# Side-chain swaps in a nanobody against an Rrf2 family regulator

Our target is an Rrf2 family transcriptional regulator from Anaerolineae.

Target sequence: MNEAVHNYIRTKKIDSFQKLRLLLFLHRHPHMRVSSQELAHRLHLGDTLLIETILADLRQSGLVTQMGNNYQLPDEPELKLYLQQLASAFEHPVTRQELLKQVKPTRVPAPL

Starting nanobody, numbered sequentially along the chain like the target: EVQLVESGGGLVQAGGSLRLSCVASGITLSSWLNAWYRQPPGNERDWVATIYDGGTYYADSVKGRFTVSRDNAKNTLYLQMNSLEPEDTATYYCWDDDYEIWGQGTLVTVSS

Structure prediction before any mutation:
């Protein structure tokens, strides 16, 4: 189970906290169709232009669909199953920290 | 009872520095996600910076000049603002994601 979640994160390129938070937001609101501007206002992780860049990456990975100016999760049972597992991992402090490390690798900038 | 209170604003010359504080009362400041926004006179509220348990994000316009941090022991969120420009003139607000509340704002005026 943990290995399957790690593989899903890697293969779908969920490689930033911004991507993870966006997907978890849509998962908690499965029938909501939201614009990039609304997502920027709800996520608190960037302006609209930055959110649009993130959405383009997620569309390329098949994790969101776009209809007009709005976005939502595709109607796919496998995606729903994995997003539920990601949401559950996010609820517990220890598993949340492990998840955050995977989606935002820790890197110390070079000195000077 | 439950509130965020910003302070540290004021009048400063271009090129100067200010440190804003946001103190939470009636709650423990979220260790999860906090943000700074600003509202220039006559404009909408713009995202400035976010701090969360895995890192920070900054708007392009402030990157390299502003630093968000927090001190959980003091229940306080900070925004260090360096190399201030007249375009940074705005009322600055803090945000707590757990309680979904805004502070009341602190005015920063940067003169040329």
């Amino acid at each position: 189970m943990n290995e399957a979640v790690h593989n899903y994160i890697r293969t779908k390129k969920i490689d930033s906290f911004q991507k993870l938070r966006l997907l978890l937001f849509l998962h908690r609101h499965p029938h909501m169709r939201v614009s990039s501007q609304e997502l920027a206002h709800r996520l608190h992780l960037g302006d609209t232009l930055l959110i649009e860049t993130i959405l383009a990456d997620l569309r390329q990975s098949g994790l969101v669909t776009q209809m007009g100016n709005n976005y939502q999760l595709p109607d796919e049972p496998e995606l729903k199953l994995y997003l539920q597992q990601l949401a559950s991992a996010f609820e517990h402090p220890v598993t949340r920290q492990e998840l955050l490390k995977q989606v935002k690798p820790t890197r110390v900038p070079a000195p000077l | 009872e439950v509130q965020l209170v910003e302070s540290g604003g004021g009048l400063v010359q271009a090129g100067g520095s200010l440190r804003l504080s946001c103190v939470a009362s009636g709650i423990t400041l979220s260790s999860w996600l906090n943000a700074w926004y600003r509202q220039p006179p006559g404009n909408e509220r713009d995202w400035v910076a976010t701090i969360y348990d895995g890192g920070t994000y900054y708007a392009d316009s402030v990157k390299g000049r502003f630093t968000v941090s927090r001190d959980n022991a003091k229940n306080t969120l900070y925004l260090q603002m360096n190399s201030l420009e007249p375009e940074d003139t705005a009322t600055y607000y803090c945000w707590d994601d757990d309680y979904e509340i805004w502070g009341q704002g602190t005015l920063v005026t940067v003169s040329s």

None of these binders has been made or tested, so every structure and outcome we discuss is a prediction.

## Y52E

With Y52E, the binder's predicted hold on the target loosens sharply. In the baseline, our best design so far, Tyr52 of CDR2 rests against the target's Phe17. With glutamate there, no reliable complex emerges. A charged carboxylate is probably a poor substitute for a ring beside that nonpolar surface.

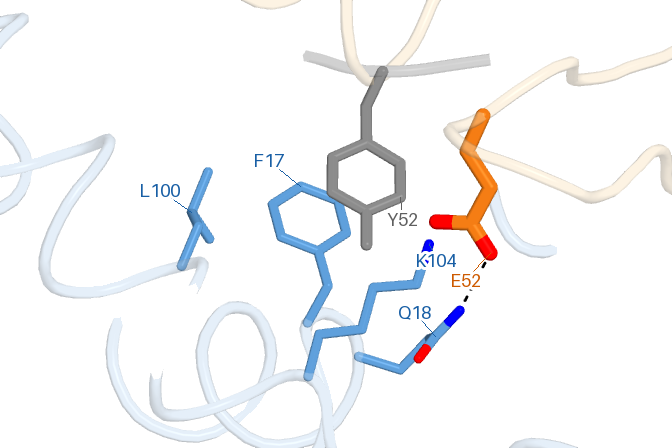
Y52E near target Phe17 and Gln18, with the old side chain gray, the new one orange and target residues blue. Each close-up shows one of several predicted models, with close polar atoms joined by dashes; the text counts only contacts that most of the models share.

## T50M

The T50M variant should bind far less tightly than the baseline. Thr50, also in CDR2, hydrogen-bonds to the backbone of the target's His44 and touches its Leu45. Methionine is longer and has no hydroxyl. Either crowding or the missing bond could explain why this design finds no convincing placement.

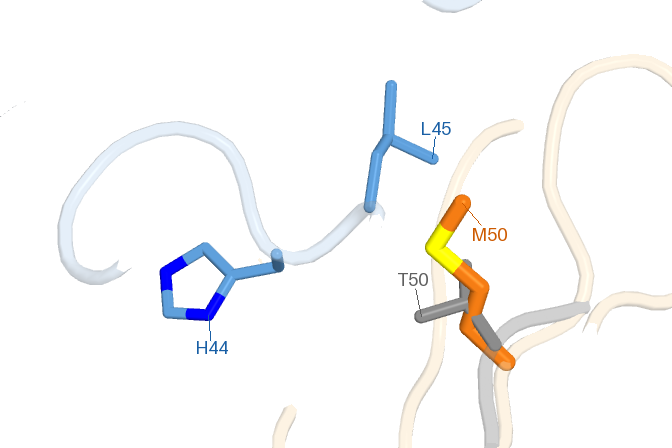
T50M laid onto the earlier pose, with target His44 and Leu45.

## Y57H

As long as Y57H is included, we expect the binder to fall far short of the baseline. Tyr57 in CDR2 lies against the target's Gln18 and Leu45. Histidine keeps a ring, yet the binding arrangement becomes uncertain. Perhaps the smaller, more polar ring cannot cover the same surface.

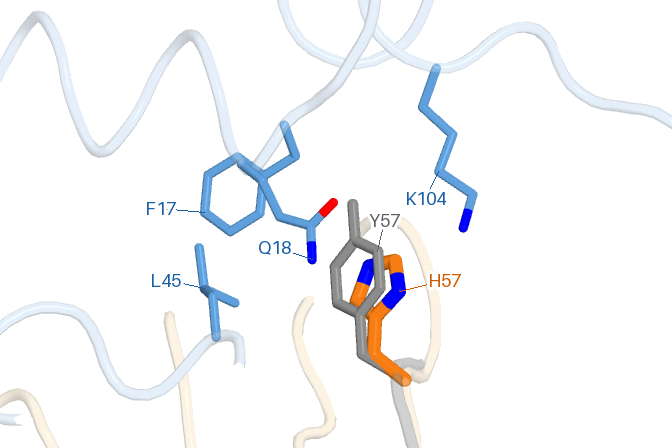
Y57H laid onto the earlier pose, near target Gln18 and Leu45.

## D53I and W95F

For D53I with W95F, the predicted call is much worse. In CDR2, Asp53 hydrogen-bonds to the target's Gln97, while isoleucine merely grazes its Leu100. In CDR3, Phe95 still meets the target's His44, as Trp95 does. The binder shifts, and its Asp98 gains a salt bridge to the target's Arg96, evidently too little to compensate. We cannot separate the two swaps here.

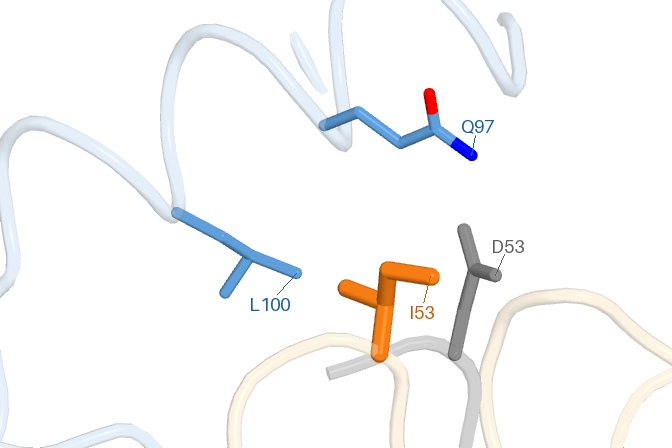
D53I with target Gln97 and Leu100.

## Y57N

With Y57N, the modelled grip weakens greatly. Asparagine can form hydrogen bonds, but it offers little of the broad face that Tyr57 presents to the target's Gln18 and Leu45, and no dependable pose results. Together with histidine, this suggests that polarity alone cannot do tyrosine's job.

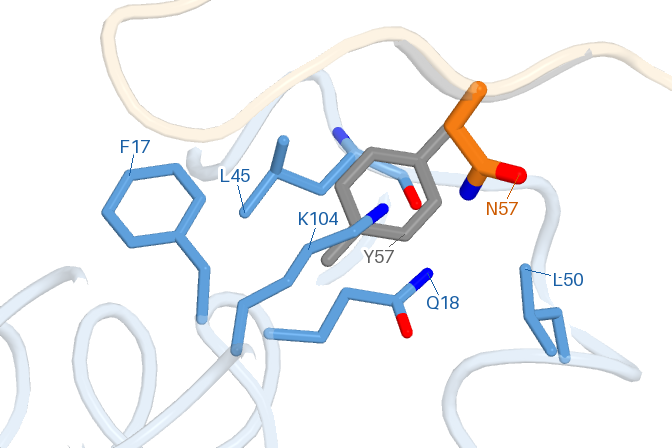
Y57N laid onto the earlier pose, near target Gln18, Leu45 and Leu50.

## L33D

The L33D variant should bind much more weakly than the baseline. Leu33 in CDR1 sits against the target's Phe17 and Arg21. You might hope for a salt bridge to that arginine, but the aspartate design has no credible placement. Likely this spot needs nonpolar contact, and burying a charge costs too much.

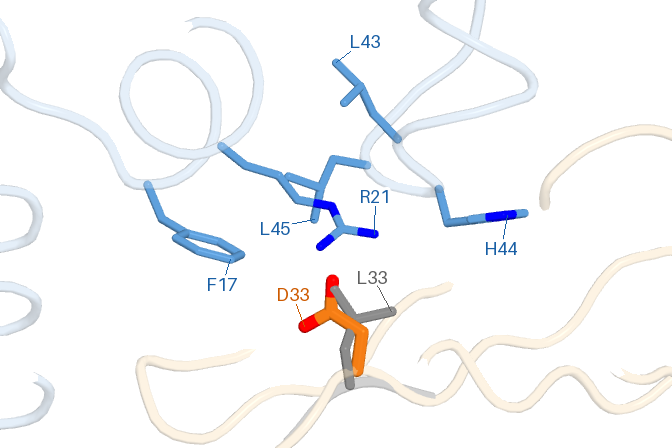
L33D laid onto the earlier pose, near target Phe17, Arg21 and His44.

## Y52F and Y57R

With Y52F and Y57R included, the binder is predicted to trail the baseline badly. Its pose shifts, and position 52 moves from the target's Phe17 to Leu50. Arg57 trades tyrosine's contacts with target Gln18 and Leu45 for a salt bridge to Asp47, and the binder's Glu100 pairs with target Arg21.

Meanwhile, CDR1 loses ground: Trp32 leaves the target's Phe90 and Arg96, and Leu33 leaves its Arg21. The new charge pairs apparently cannot repay the lost packing, though we can't pin that on either swap.

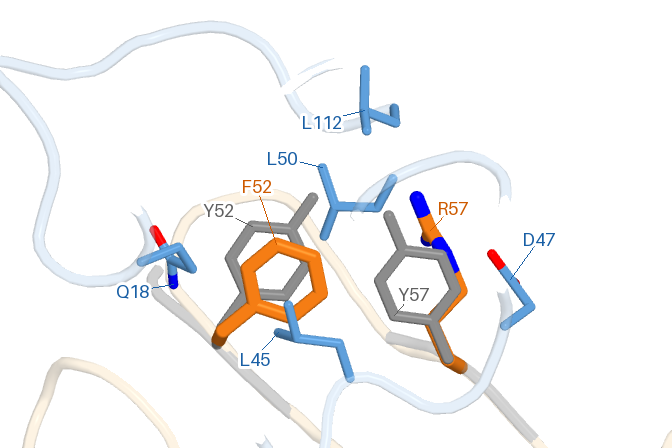
Y52F and Y57R, with the old binder laid onto the new pose, near target Leu45, Asp47 and Leu50.

## G54D

For G54D, the predicted call is better. Gly54 in CDR2 only brushes the target's Leu100 and Lys104. Aspartate makes a salt bridge with Lys104, hydrogen-bonds to Gln18 and the Phe17 backbone, and nestles against Phe17. The gain plausibly comes from placing a carboxylate among hydrogen-bond donors that glycine leaves unused.

The binder also resettles. Its Trp32 gains the target's Leu20 and loses Arg96, while its Leu33 exchanges Phe17 for His44. Framework Trp47 bonds to the target's His44 backbone, and Asp53 gives up its bond to target Gln97. We carry G54D forward in the new baseline.

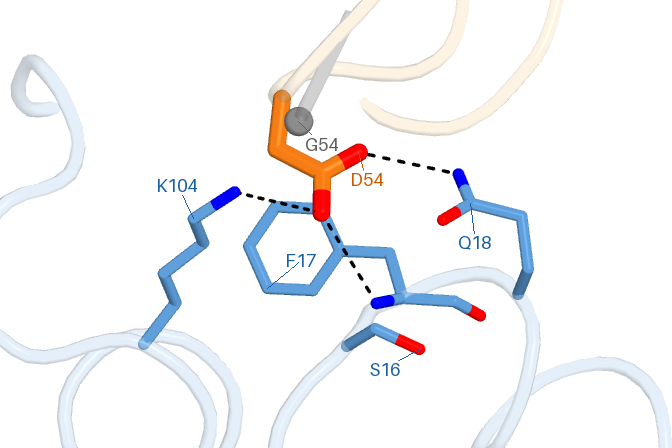
G54D, with the old binder laid onto the new pose, near target Phe17, Gln18 and Lys104.

## Y52F and D53I

With Y52F and D53I, the predicted hold tightens. In the baseline, Tyr52 now lies among the target's Phe17, Gln18, Arg21 and Leu45, and bonds to its Leu43 backbone. Phenylalanine keeps those neighbours without the bond. Ile53 stays against the target's Phe17 but drops aspartate's salt bridge to Arg107. The binder's Trp47 also loses target His44, and its Asp54 no longer leans on Phe17.

These losses don't explain the gain, though a more nonpolar surface around the target's Phe17 may help. Both swaps appeared earlier in much poorer designs, with other partners and without Asp54, so context seems to matter. We keep the pair in the baseline, crediting neither alone.

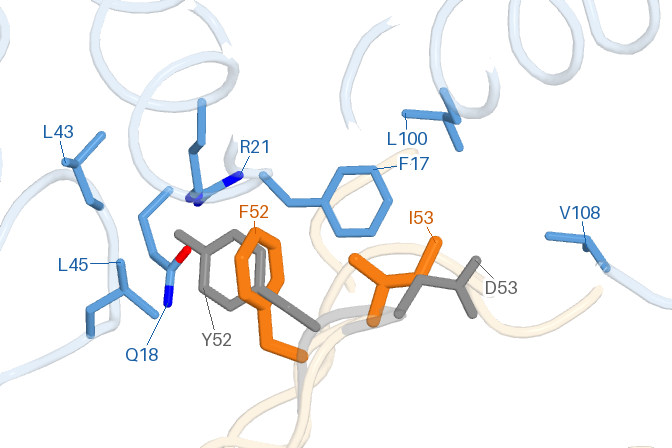
Y52F and D53I near target Phe17, Gln18, Arg21, Leu43 and Leu45.

## L33E

The L33E variant should bind far less tightly than the baseline. Leu33 now touches the target's Arg21 and His44. Glutamate reaches farther than aspartate, yet it too leaves the complex unresolved. That points toward the charge, more than the length, as the problem at this position.

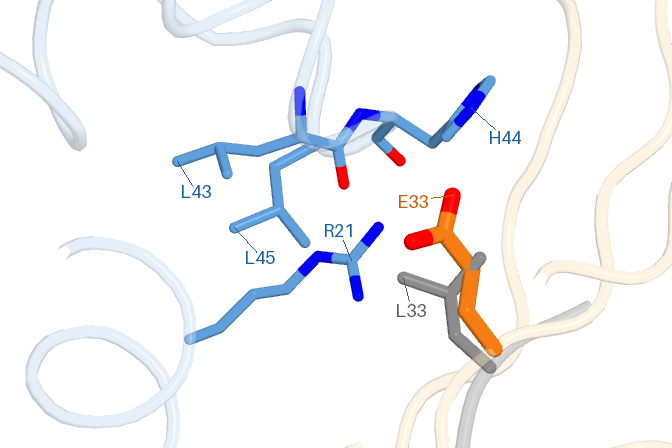
L33E laid onto the earlier pose, near target Arg21 and His44.

## Y57K and D98L

As long as Y57K and D98L are included, we expect much weaker binding than the baseline's. Tyr57 here hydrogen-bonds to the target's Gln18 and covers Leu45 and Leu50, while Asp98 in CDR3 pairs with its Arg96. Lysine lacks the ring, and leucine lacks the charge. No trustworthy pose remains, and either loss could be responsible.

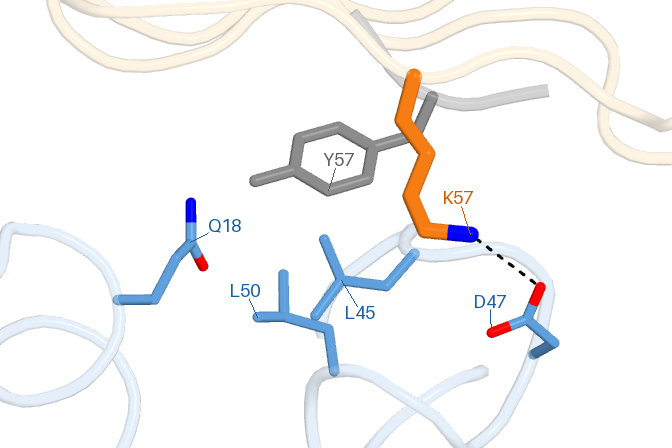
Y57K near target Gln18, Leu45, Asp47 and Leu50.

## L33F and D97S

For L33F with D97S, the predicted call is far worse. Both original residues meet the target's Arg21: Leu33 by close contact, alongside His44, and Asp97 of CDR3 by a salt bridge. The variant has no settled placement. Phenylalanine may be too bulky, or neutral serine may leave the arginine without its partner; this design cannot tell us which.

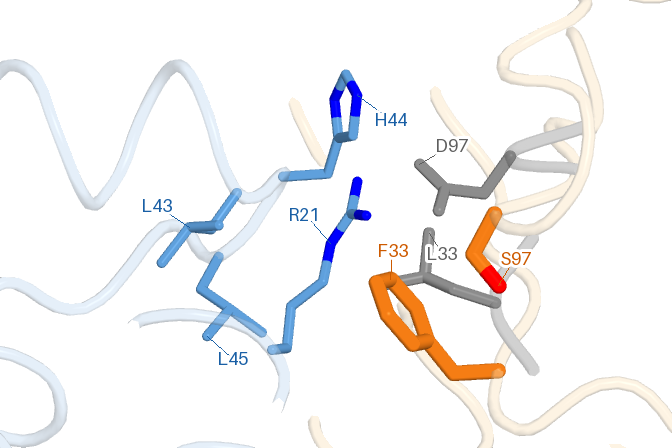
L33F and D97S near target Arg21 and His44.

## W95T and E100Q

With W95T and E100Q, the computed hold slackens drastically. In CDR3, Trp95 both presses against and hydrogen-bonds to the target's His44, and Glu100 forms a salt bridge with its Arg28. Threonine removes the large ring, while glutamine keeps the shape but removes the charge. Either or both could account for the lack of a well-defined complex.

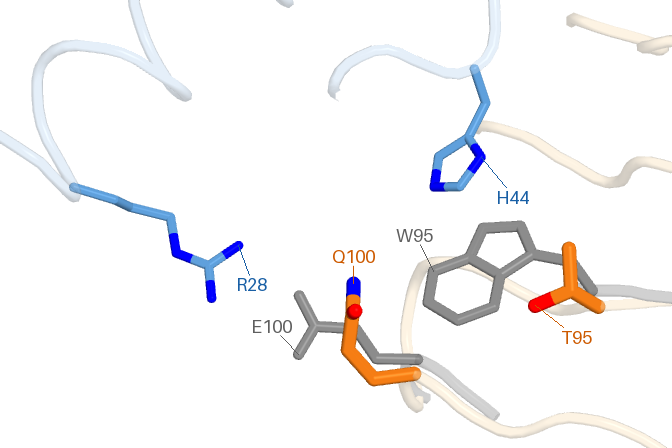
W95T and E100Q laid onto the earlier pose, with target Arg28 and His44.

## W32F and F52I

The variant with W32F and F52I should bind much less tightly than the baseline. Phe32 retains tryptophan's target neighbours, Phe17, Arg21, Phe90 and Leu100. Ile52, however, keeps only the target's Phe17, losing Gln18, Arg21 and Leu45.

Elsewhere, the binder's Leu33 loses target Arg21 and His44, and its Trp47 loses Leu45, although Asp54 regains contact with target Phe17 and a salt bridge to Lys104. The pattern suggests that the ring at 52 holds this region together, but we cannot clear W32F.

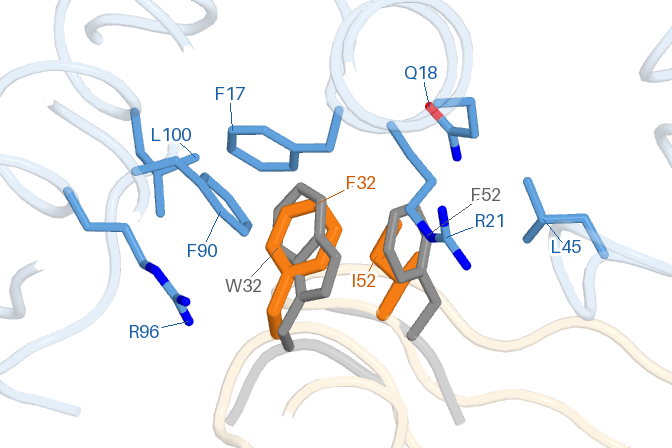
W32F and F52I near target Phe17, Gln18, Arg21, Leu45, Phe90 and Leu100.

## W32G and Y57L

With W32G and Y57L included, the binder is expected to underperform the baseline by a wide margin. Glycine removes the whole side chain that meets the target's Phe17, Arg21, Phe90 and Leu100. Leucine at 57 could suit the target's Leu45 and Leu50, but cannot make tyrosine's hydrogen bond to Gln18. The complex becomes uncertain, and both swaps are plausible causes.

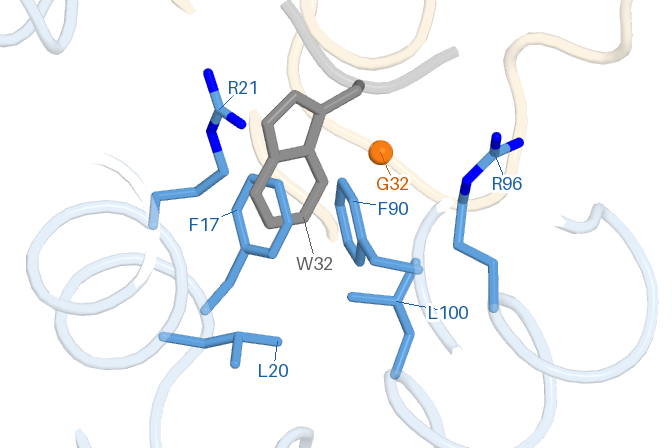
W32G near target Phe17, Arg21, Phe90 and Leu100.

## D98W

For D98W, the predicted call is much worse. The swap removes the salt bridge from the binder's Asp98 to the target's Arg96. Tryptophan can in principle stack against arginine, but no believable pose appears. Since leucine here also belonged to a much poorer design, we infer that a small acid suits this spot better than nonpolar bulk.

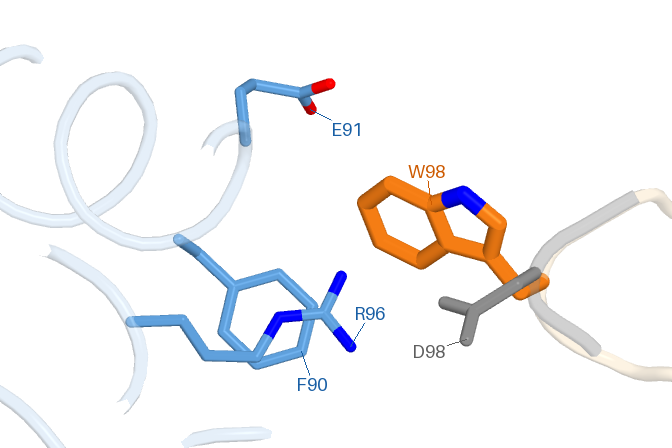
D98W laid onto the earlier pose, near target Phe90, Glu91 and Arg96.

## D54S and Y57S

With D54S and Y57S, the predicted hold loosens markedly. In the baseline, Asp54 and Tyr57 both hydrogen-bond to the target's Gln18. Ser54 instead rests against target Phe17, while Ser57 only skims Leu45 and no longer reaches Leu50. Serine's hydroxyl probably sits too close to the backbone to reproduce these bonds, though we cannot divide the damage between the swaps.

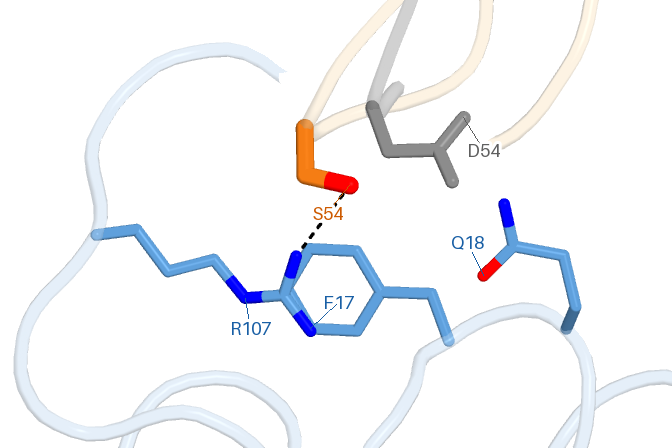
D54S near target Phe17, Gln18 and Arg107.

## What this target wants

Our best design carries Y52F, D53I and G54D, all in CDR2. It is predicted to bind far better than the start, with a confidently modelled interface.

Its sequence: EVQLVESGGGLVQAGGSLRLSCVASGITLSSWLNAWYRQPPGNERDWVATIFIDGTYYADSVKGRFTVSRDNAKNTLYLQMNSLEPEDTATYYCWDDDYEIWGQGTLVTVSS

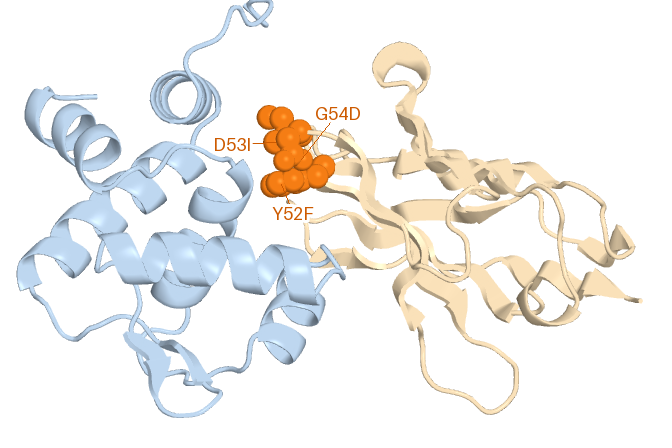
The whole final complex, with the target pale blue, the binder pale orange and side chains that differ from the start as orange spheres.

The predictions favor a nonpolar cover for the target's Phe17, made of the binder's Trp32, Phe52 and Ile53. Trp32 also reaches the target's Phe90 and Leu100, and the ring at 52 extends to Gln18, Arg21 and Leu45. Beside them, the binder's Leu33 gives uncharged contact with target Arg21 and His44.

The target's loop from His44 to Gly46 appears to want aromatic surfaces and well-placed hydrogen bonds. The binder's Tyr37 and Trp95 bond to His44, its small Thr50 bonds to that residue's backbone, and its Trp47 covers Leu45 and Gly46. Tyr57 joins in, covering the target's Leu45 and Leu50 while bonding to Gln18. Every design that replaces it is predicted to be far worse.

Acids are favored in particular places. The binder's Asp54 bonds to the target's Gln18, although its bridge to Lys104 is absent from the best design. In CDR3, Asp97, Asp98 and Glu100 pair with the target's Arg21, Arg96 and Arg28, respectively; of these, only Asp98 is changed on its own.

The predictions argue against acids at binder positions 33 and 52, methionine at 50, nonpolar bulk at 98 and, less directly, shrinking the rings at 32, 52 and 95. Above all, they favor adding polar contacts where the aromatic packing can stay intact.